The target was 4a-hydroxytetrahydrobiopterin dehydratase from Piscirickettsiaceae. Its site consisted of the face of a helix, a neighbouring strand and the loop between them, and the binder was a nanobody of 113 residues. All the structures and effects described here were predicted by models, and none was checked by experiment.

Target sequence: MTLSDNSPWKVKQRPASMEAKFIFDSYEQLRTFLDDVAEQAEALSHHPNVSFGRDYASLVIYSQDGELTDLDYQLAERIEAGFQKVQQG

Starting nanobody: QVQLQESGGGLVQPGGSLRLSCAASGTILSLGANGWYRQAPGKERELVASIYPGGTAYYAESVEGRFTISRDNVKNTLYLQMNSLKPEDTAMYYCRDDRTNSWGQGTQVTVSS

Folding the sequences together gives this model.
């Protein structure tokens, strides 16, 4: 599984992880995004590290097994889809 | 009718700690997301921390590592443990139950030397 050139995710090593920062036009978009992240993380039993400010959220997905797997990429894709959804609304 | 009542605010020196409580009636907090918000004078109300039905918690970067949100489902009470308080944490703090769009009346936290 690979990331597009326009992906918000940056792949890191030591530890193997994916990092992204998402910017929002409103507090309501941020809050809706956070709710969706929690829902997706619970559905996959795979949780990112999340912090947020007034108009942004910073996320890190750490590999569970020392290297990135399909599960990590699935979570990243679902989170990105949630971001795209709040941008449309 | 839903009622949320905050308590535990007060005046504290920098570096101190406070524990805020939000007792809920007329709703079951664990059925939805809950949050602590704050509003400083002249600023917009902002989310500080949220907790979800499964126990997942997210934090504003400005408070991460210092504040801990938790919920006691038996007492139907939301908590915010605030450690290492700074003057910039001074604000009115509100709890919210997202499912019912219900807010408490707020409790003042003042951090000054």
């Amino acid at each position: 599984m690979t990331l597009s050139d326009n992906s918000p995710w940056k792949v890191k090593q030591r530890p193997a992880s994916m990092e992204a920062k998402f910017i929002f036009d409103s507090y309501e978009q941020l809050r809706t995004f956070l709710d969706d992240v929690a829902e997706q993380a619970e559905a996959l039993s795979h949780h990112p590290n999340v912090s947020f400010g007034r108009d942004y959220a910073s996320l890190v997905i750490y590999s569970q097994d020392g290297e990135l797997t399909d599960l990590d990429y699935q979570l990243a894709e679902r989170i990105e889809a949630g971001f795209q959804k709040v941008q449309q609304g | 009718q839903v009622q949320l009542q905050e308590s535990g605010g007060g005046l504290v020196q920098p570096g101190g700690s406070l524990r805020l409580s939000c007792a809920a009636s007329g709703t079951i907090l664990s059925l939805g997301a809950n949050g602590w918000y704050r509003q400083a004078p002249g600023k917009e109300r902002e989310l500080v921390a949220s907790i979800y039905p499964g126990g997942t918690a997210y934090y504003a970067e400005s408070v991460e590592g210092r504040f801990t949100i938790s919920r006691d489902n038996v007492k139907n009470t939301l908590y915010l443990q605030m450690n290492s308080l700074k003057p910039e944490d001074t604000a009115m703090y509100y709890c919210r139950d997202d499912r019912t769009n219900s807010w408490g009346q707020g409790t003042q936290v003042t951090v000054s030397s």

Numbering ran sequentially along each chain, with no antibody scheme. The target's helix presented the charged Arg31, Asp35 and Glu42 alongside the nonpolar Leu34, Val37 and Ala38. Its loop carried His47 and Pro48, and its strand Val50, Ser51 and Phe52. The starting nanobody met this surface mainly with CDR2, its second binding loop, and the nearby framework. Every swap was in the binder, and each mutant was built on and compared with the best design so far, the template.

The first mutant changed alanine 33 to lysine, tyrosine 58 to valine and asparagine 101 to glycine, and was predicted to bind far better. In CDR1, where alanine had made no lasting contact, Lys33 formed a salt bridge with the target's Asp35, though it also lay near the positive Arg31. In CDR2, the smaller Val58 still met the target's Leu34, Val50 and Phe52 but gave up Val37 and Ala38. Position 101, in CDR3, stayed out of the interface.

Elsewhere, binder Thr56 gained contacts with target Ala38 and His47, and binder Tyr59 added a backbone hydrogen bond to target Val50, while binder Tyr37 lost its bond to target Arg31. The salt bridge and a resettled CDR2 were plausible causes of the gain, but no single swap could be credited. This mutant became the template.

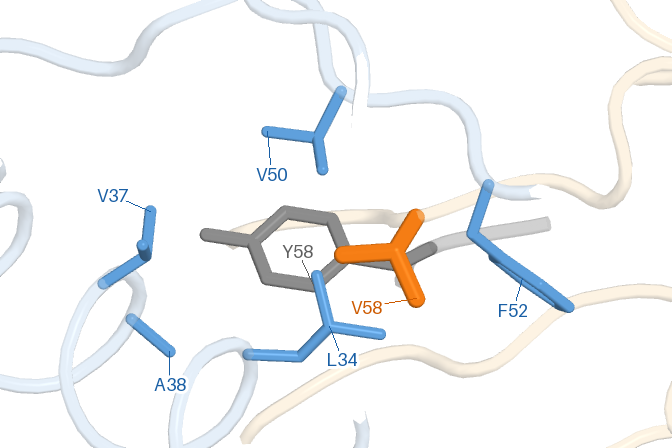
Tyrosine 58 to valine, with the old side chain in gray, the new one in orange and target Leu34, Val37, Ala38, Val50 and Phe52 in blue. In every panel, a dashed line is a polar contact in that particular model; the description keeps to bonds found in a majority of the models.

Changing tyrosine 52 to phenylalanine, tyrosine 59 to glycine and aspartate 98 to asparagine was predicted to weaken binding greatly. The mutant could not be placed reliably on the target, so only the old contacts offered clues. Binder Tyr52, in CDR2, had hydrogen-bonded to target Asp35, and phenylalanine lacked the hydroxyl for that. Glycine at 59 may have loosened the backbone that paired with the target's strand. Binder Asp98 had only grazed target Arg31.

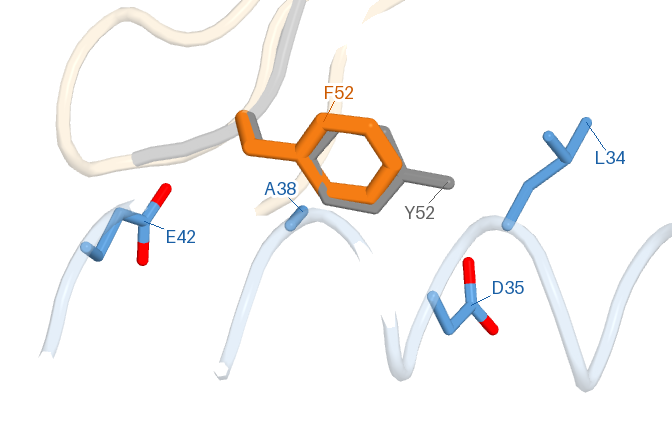
Tyrosine 52 to phenylalanine, overlaid on the template's pose beside target Leu34, Asp35, Ala38 and Glu42.

With tyrosine 52 to asparagine, proline 53 to tyrosine and threonine 56 to lysine, the nanobody was predicted to bind much worse. Its position on the target was uncertain. The swaps removed a ring that had rested against the target's Asp35 and Ala38, a threonine that had bonded to its His47, and a proline that may have held CDR2 in shape.

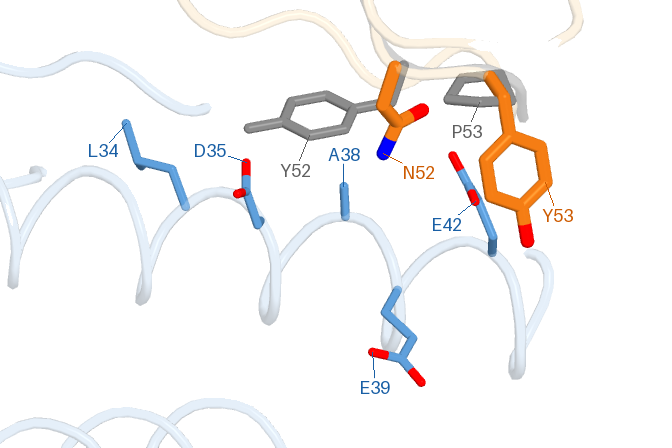
Tyrosine 52 to asparagine and proline 53 to tyrosine, overlaid on the template's pose near target Asp35, Ala38 and Glu42.

A single swap, tyrosine 59 to glutamate, was predicted to weaken binding sharply. The backbone hydrogen bonds from this CDR2 position to the target's Val50 and Phe52 both survived, so the contacts did not explain the loss.

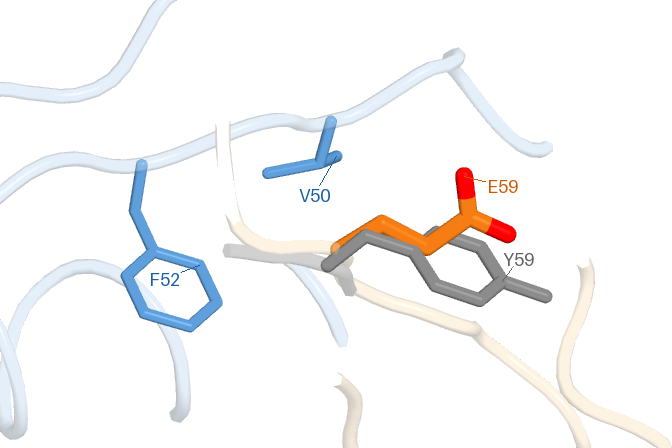
Tyrosine 59 to glutamate, beside target Val50 and Phe52.

Threonine 56 to serine, also alone, gave a mutant predicted to bind far worse, with no dependable model of the complex. Threonine had touched target Ala38 and hydrogen-bonded to target His47. Serine kept the hydroxyl and dropped only a methyl group, which suggested that nonpolar bulk mattered here.

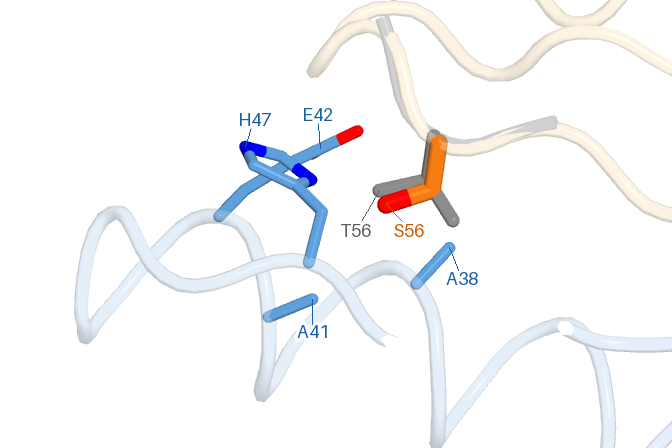
Threonine 56 to serine, superimposed on the template's pose with target Ala38, Ala41, Glu42 and His47.

Changing threonine 56 to leucine was predicted to strengthen binding. The hydrogen bond to target His47 disappeared, but leucine lay against the target's Val37, Ala38, His47 and Pro48, spanning helix and loop. Taken with the serine result, this implied that filling that largely nonpolar corner was worth more than the polar bond. Leu56 was carried into the template.

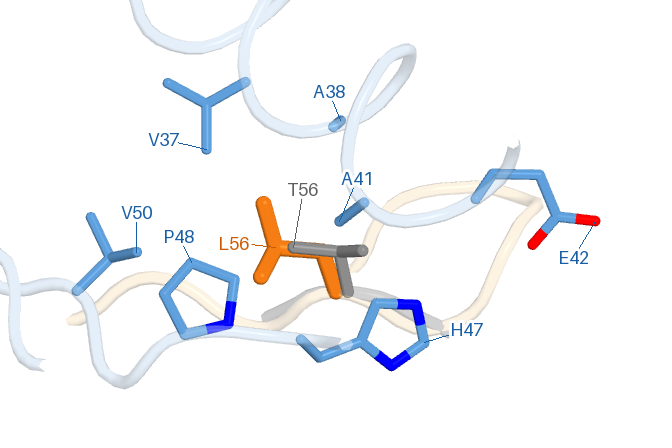
Threonine 56 to leucine, among target residues including Val37, Ala38, His47 and Pro48.

The next mutant combined tyrosine 52 to arginine, glycine 54 to valine and leucine 56 to glutamate, and was predicted to bind much worse. No trustworthy arrangement emerged. Arginine could in principle have paired with target Asp35, but glutamate put a charge where leucine had found nonpolar neighbours, and valine added bulk where glycine had skimmed target Glu42 and His47. Any of the three could have contributed.

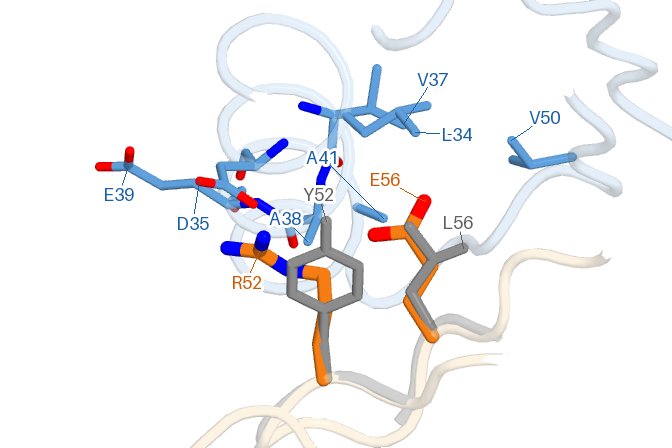
Leucine 56 to glutamate and tyrosine 52 to arginine, overlaid on the template's pose near target Asp35, Val37, Ala38 and Val50.

Together, lysine 33 to serine, leucine 56 to glycine and valine 58 to phenylalanine were predicted to weaken binding severely. The bound position was unresolved, but serine could not keep the salt bridge to target Asp35, and glycine had no side chain to lay between helix and loop. Whether phenylalanine suited valine's place against target Val50 and Phe52 could not be judged.

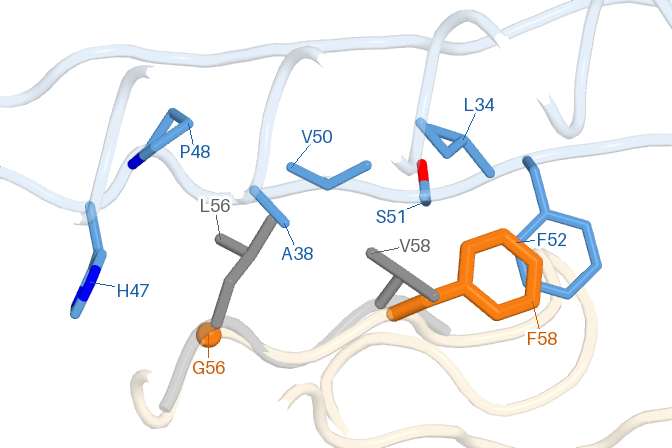
Valine 58 to phenylalanine and leucine 56 to glycine, set on the template's pose with target Leu34, His47, Val50 and Phe52.

On its own, glycine 54 to glutamine was predicted to make binding far weaker. Glycine had only brushed the target's Glu42 and His47, whereas glutamine leaned on Glu42, and binder Tyr52 now reached target Leu34. These added contacts did not account for the result. Perhaps the CDR2 loop needed a backbone shape that glycine adopted more easily than other residues.

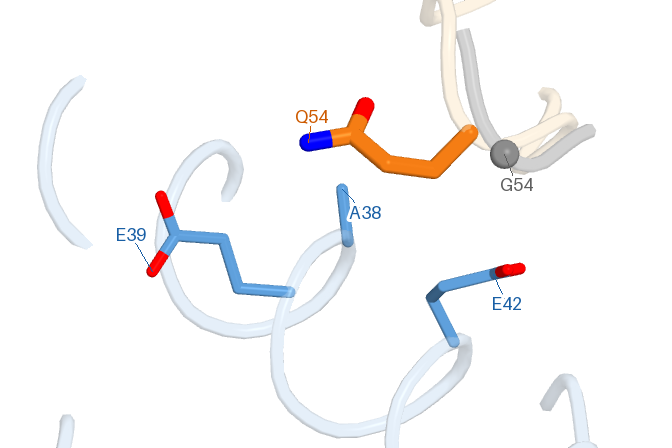
Glycine 54 to glutamine, next to target Ala38, Glu39 and Glu42.

A mutant carrying tyrosine 52 to phenylalanine, glycine 55 to glutamate and tyrosine 59 to glutamate was predicted to bind worse. The new ring sat against the target's Leu34, Asp35 and Ala38 but lost the hydrogen bond to Asp35, a possible cost. In the binder, position 55 still only grazed target His47, Gly54 gained a backbone bond to that histidine, and Glu59 kept the strand pairing. The drop was milder than for Glu59 alone in the earlier template, a hint that a swap's cost depended on its surroundings.

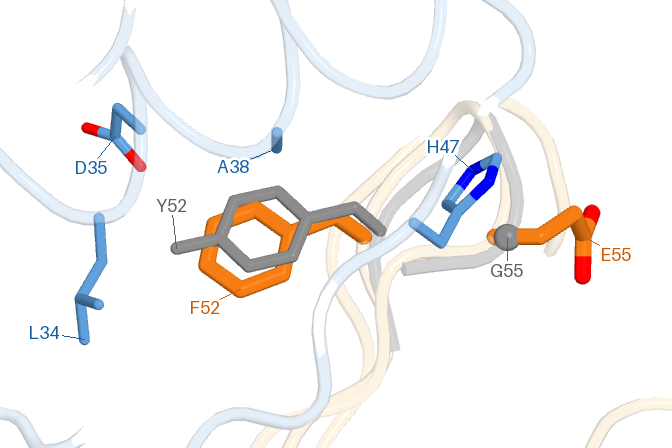
Tyrosine 52 to phenylalanine and glycine 55 to glutamate, with target Leu34, Asp35, Ala38 and His47.

Swapping lysine 33 to histidine, glycine 55 to asparagine and tyrosine 59 to aspartate was predicted to weaken binding greatly, and left the geometry of the complex in doubt. Histidine, shorter and mostly neutral, was probably a poor substitute in the salt bridge to target Asp35. Aspartate, seldom favoured in strands, may also have disturbed the pairing with target Val50 and Phe52.

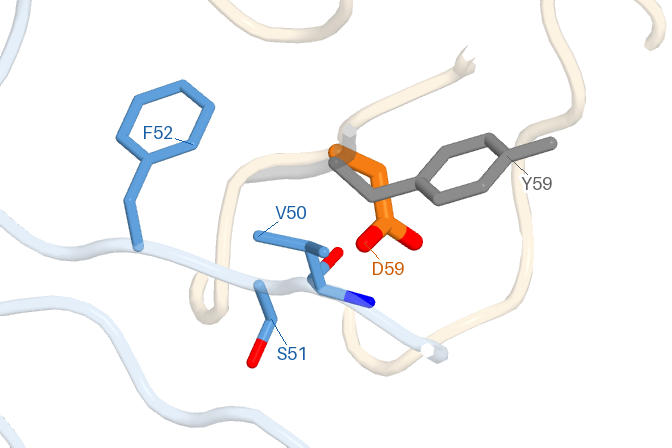
Tyrosine 59 to aspartate, with target Val50, Ser51 and Phe52.

The lone swap of glycine 54 to isoleucine produced a nanobody predicted to bind much worse. Isoleucine made contact with the target's Ala38, Glu42 and His47, where glycine had hardly engaged. A polar and a nonpolar side chain had now each added contact and fared badly, supporting the inference that glycine served the shape of the loop.

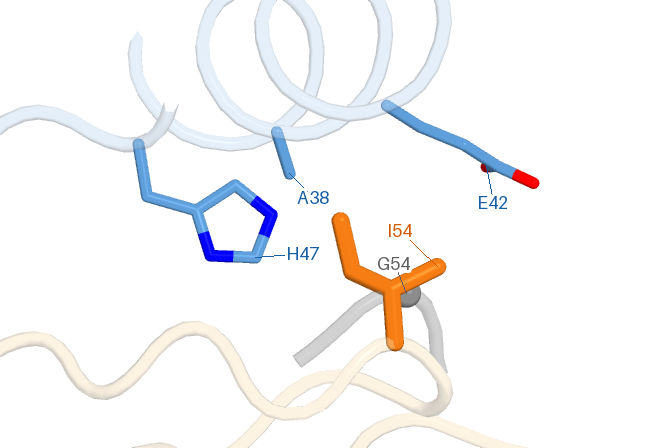
Glycine 54 to isoleucine, beside target Ala38, Glu42 and His47.

Tyrosine 52 to tryptophan, alanine 57 to valine and tyrosine 59 to glutamine were jointly predicted to weaken binding. Tryptophan kept a hydrogen bond to the target's Asp35 and extended the ring's contacts to Leu34. Binder Val57, like the alanine, scarcely met target Val50, while binder Gln59 kept the strand pairing and added a bond to that valine's backbone. Nothing in these contacts explained the decline.

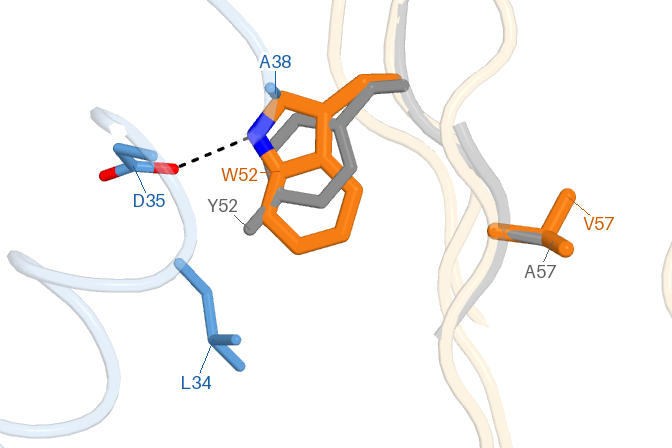
Tyrosine 52 to tryptophan and alanine 57 to valine, with target Leu34, Asp35 and Ala38.

After the swaps of tyrosine 52 to isoleucine, glycine 54 to tryptophan and leucine 56 to valine, binding was predicted to be far weaker. The mutant found no convincing placement. Isoleucine could not supply the hydrogen bond to target Asp35, tryptophan replaced an apparently important glycine, and valine had less reach than leucine between the target's helix and loop.

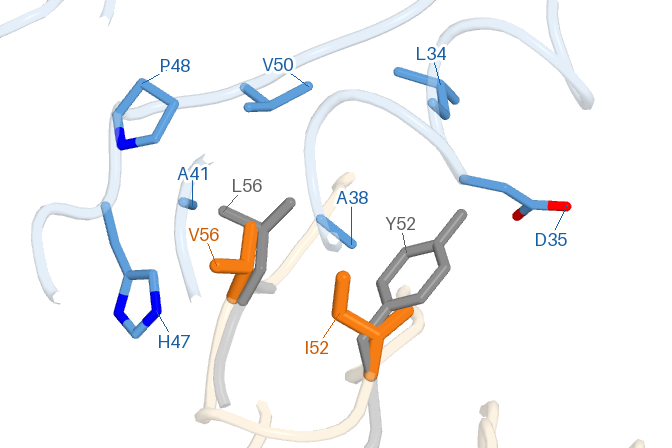
Leucine 56 to valine and tyrosine 52 to isoleucine, superimposed on the template's pose near target Asp35, Ala38, His47 and Pro48.

The mutant with glycine 55 to arginine, leucine 56 to methionine and tyrosine 59 to serine was predicted to bind much worse. Methionine held on to the target's Val37 and Ala38 but let go of His47 and Pro48. In the binder, Arg55 now lay against target His47 and bonded to it, Ser59 kept the backbone pairing, and Glu64 gained a bond to target Ser51. The new polar bonds apparently did not offset the loss of the leucine, the tyrosine or the flexible glycine.

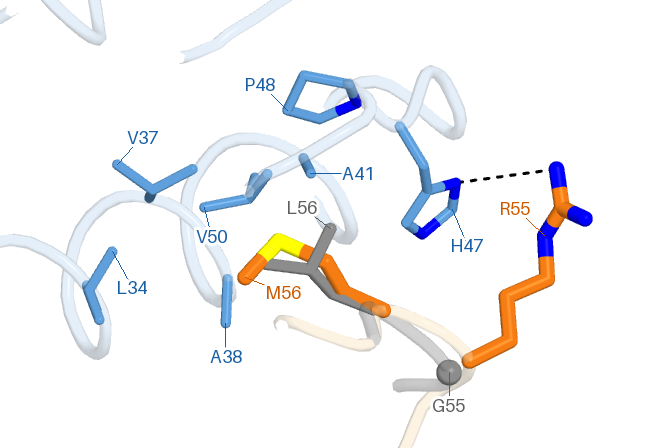
Leucine 56 to methionine and glycine 55 to arginine, near target Val37, Ala38, His47 and Pro48.

Combining tyrosine 52 to phenylalanine, leucine 56 to asparagine and tyrosine 59 to valine was predicted to weaken binding sharply. With no reliable structure, the cause could only be inferred. The mutant lacked the hydroxyl that had bonded to target Asp35, offered a polar amide in place of the leucine beside target Val37 and Pro48, and altered the sensitive position 59.

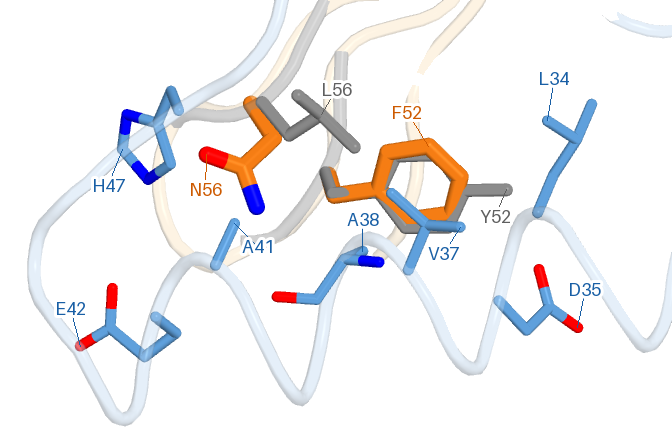
Leucine 56 to asparagine and tyrosine 52 to phenylalanine, overlaid on the template's pose with target Asp35, Val37, Ala38 and His47.

Proline 53 to glycine, leucine 56 to isoleucine and aspartate 98 to tyrosine yielded a mutant predicted to bind far worse, and its placement was unclear. Neither Pro53 nor Asp98 of the template had been in steady contact with the target, and isoleucine kept position 56 nonpolar, so the old contacts said little. A glycine directly before the binder's Gly54 and Gly55 may have made CDR2 too flexible.

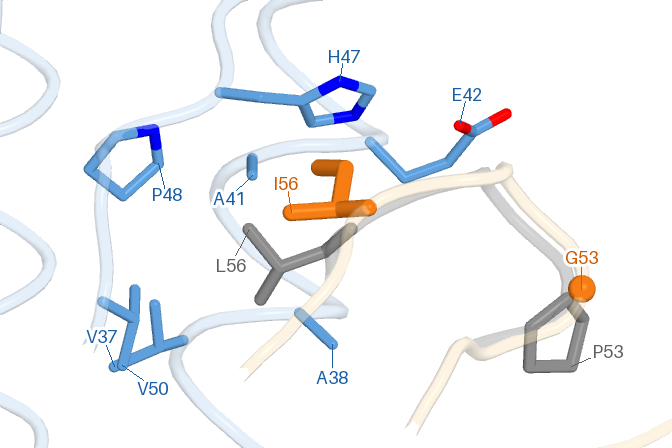
Leucine 56 to isoleucine and proline 53 to glycine, set on the template's pose near target Val37, Ala38, His47 and Pro48.

Leucine 56 to isoleucine, valine 58 to methionine and glycine 101 to asparagine gave a mutant predicted to bind better. Isoleucine retained the target's Ala38, His47 and Pro48 but lost Val37. Where valine had touched only the target's Val50 and Phe52, the long, flexible methionine also reached Leu34, Val37 and Ala38. Binder Asn101, the starting residue restored, made no lasting contact, and binder Arg96 came near the like charge of target Arg31. Fuller coverage of the nonpolar patch was a likely reason for the gain, although no swap was isolated. Isoleucine at 56 was evidently tolerable here, which cast suspicion on its companions in the previous mutant. All three swaps were kept.

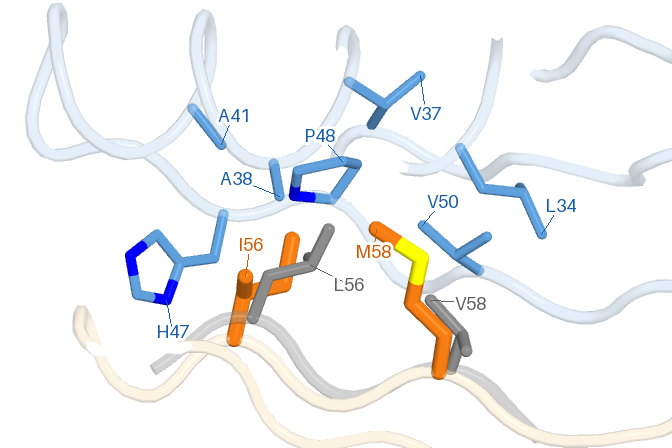
Leucine 56 to isoleucine and valine 58 to methionine, among target Leu34, Val37, Ala38, His47, Pro48, Val50 and Phe52.

That mutant was the best overall, with a confidently modelled interface, and was predicted to bind far better than the starting nanobody. Its net changes were alanine 33 to lysine, threonine 56 to isoleucine and tyrosine 58 to methionine.

Final nanobody: QVQLQESGGGLVQPGGSLRLSCAASGTILSLGKNGWYRQAPGKERELVASIYPGGIAMYAESVEGRFTISRDNVKNTLYLQMNSLKPEDTAMYYCRDDRTNSWGQGTQVTVSS

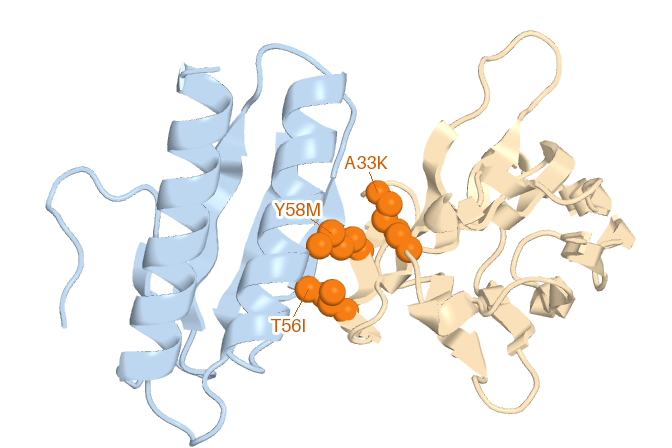
The whole final complex, with the target in pale blue, the binder in pale orange and the side chains that differed from the start as orange spheres.

What the predictions favoured against this target was a nonpolar centre with polar anchors on either side. The centre called for leucine or isoleucine at binder position 56, against the target's Ala38, His47 and Pro48, and a nonpolar side chain at 58, methionine in the best design, reaching from helix to strand. On one side, the target's Asp35 took a salt bridge from binder Lys33 and a hydrogen bond from binder Tyr52. On the other, the backbones of binder Tyr59 and Glu61 paired with the target's strand, while framework Leu47 and Ala60 rested against target Phe52.

The predictions argued against adding a side chain at binder position 54, or making 56 small or charged. Every mutant that replaced the binder's Tyr59 also lost ground, even with the backbone bonds intact. So did those replacing its Lys33, Tyr52, Pro53 or Gly55, though these residues were only replaced alongside other swaps. Extra contacts alone were a poor guide, and the favoured designs covered the nonpolar patch while leaving the proline and glycines of CDR2 in place.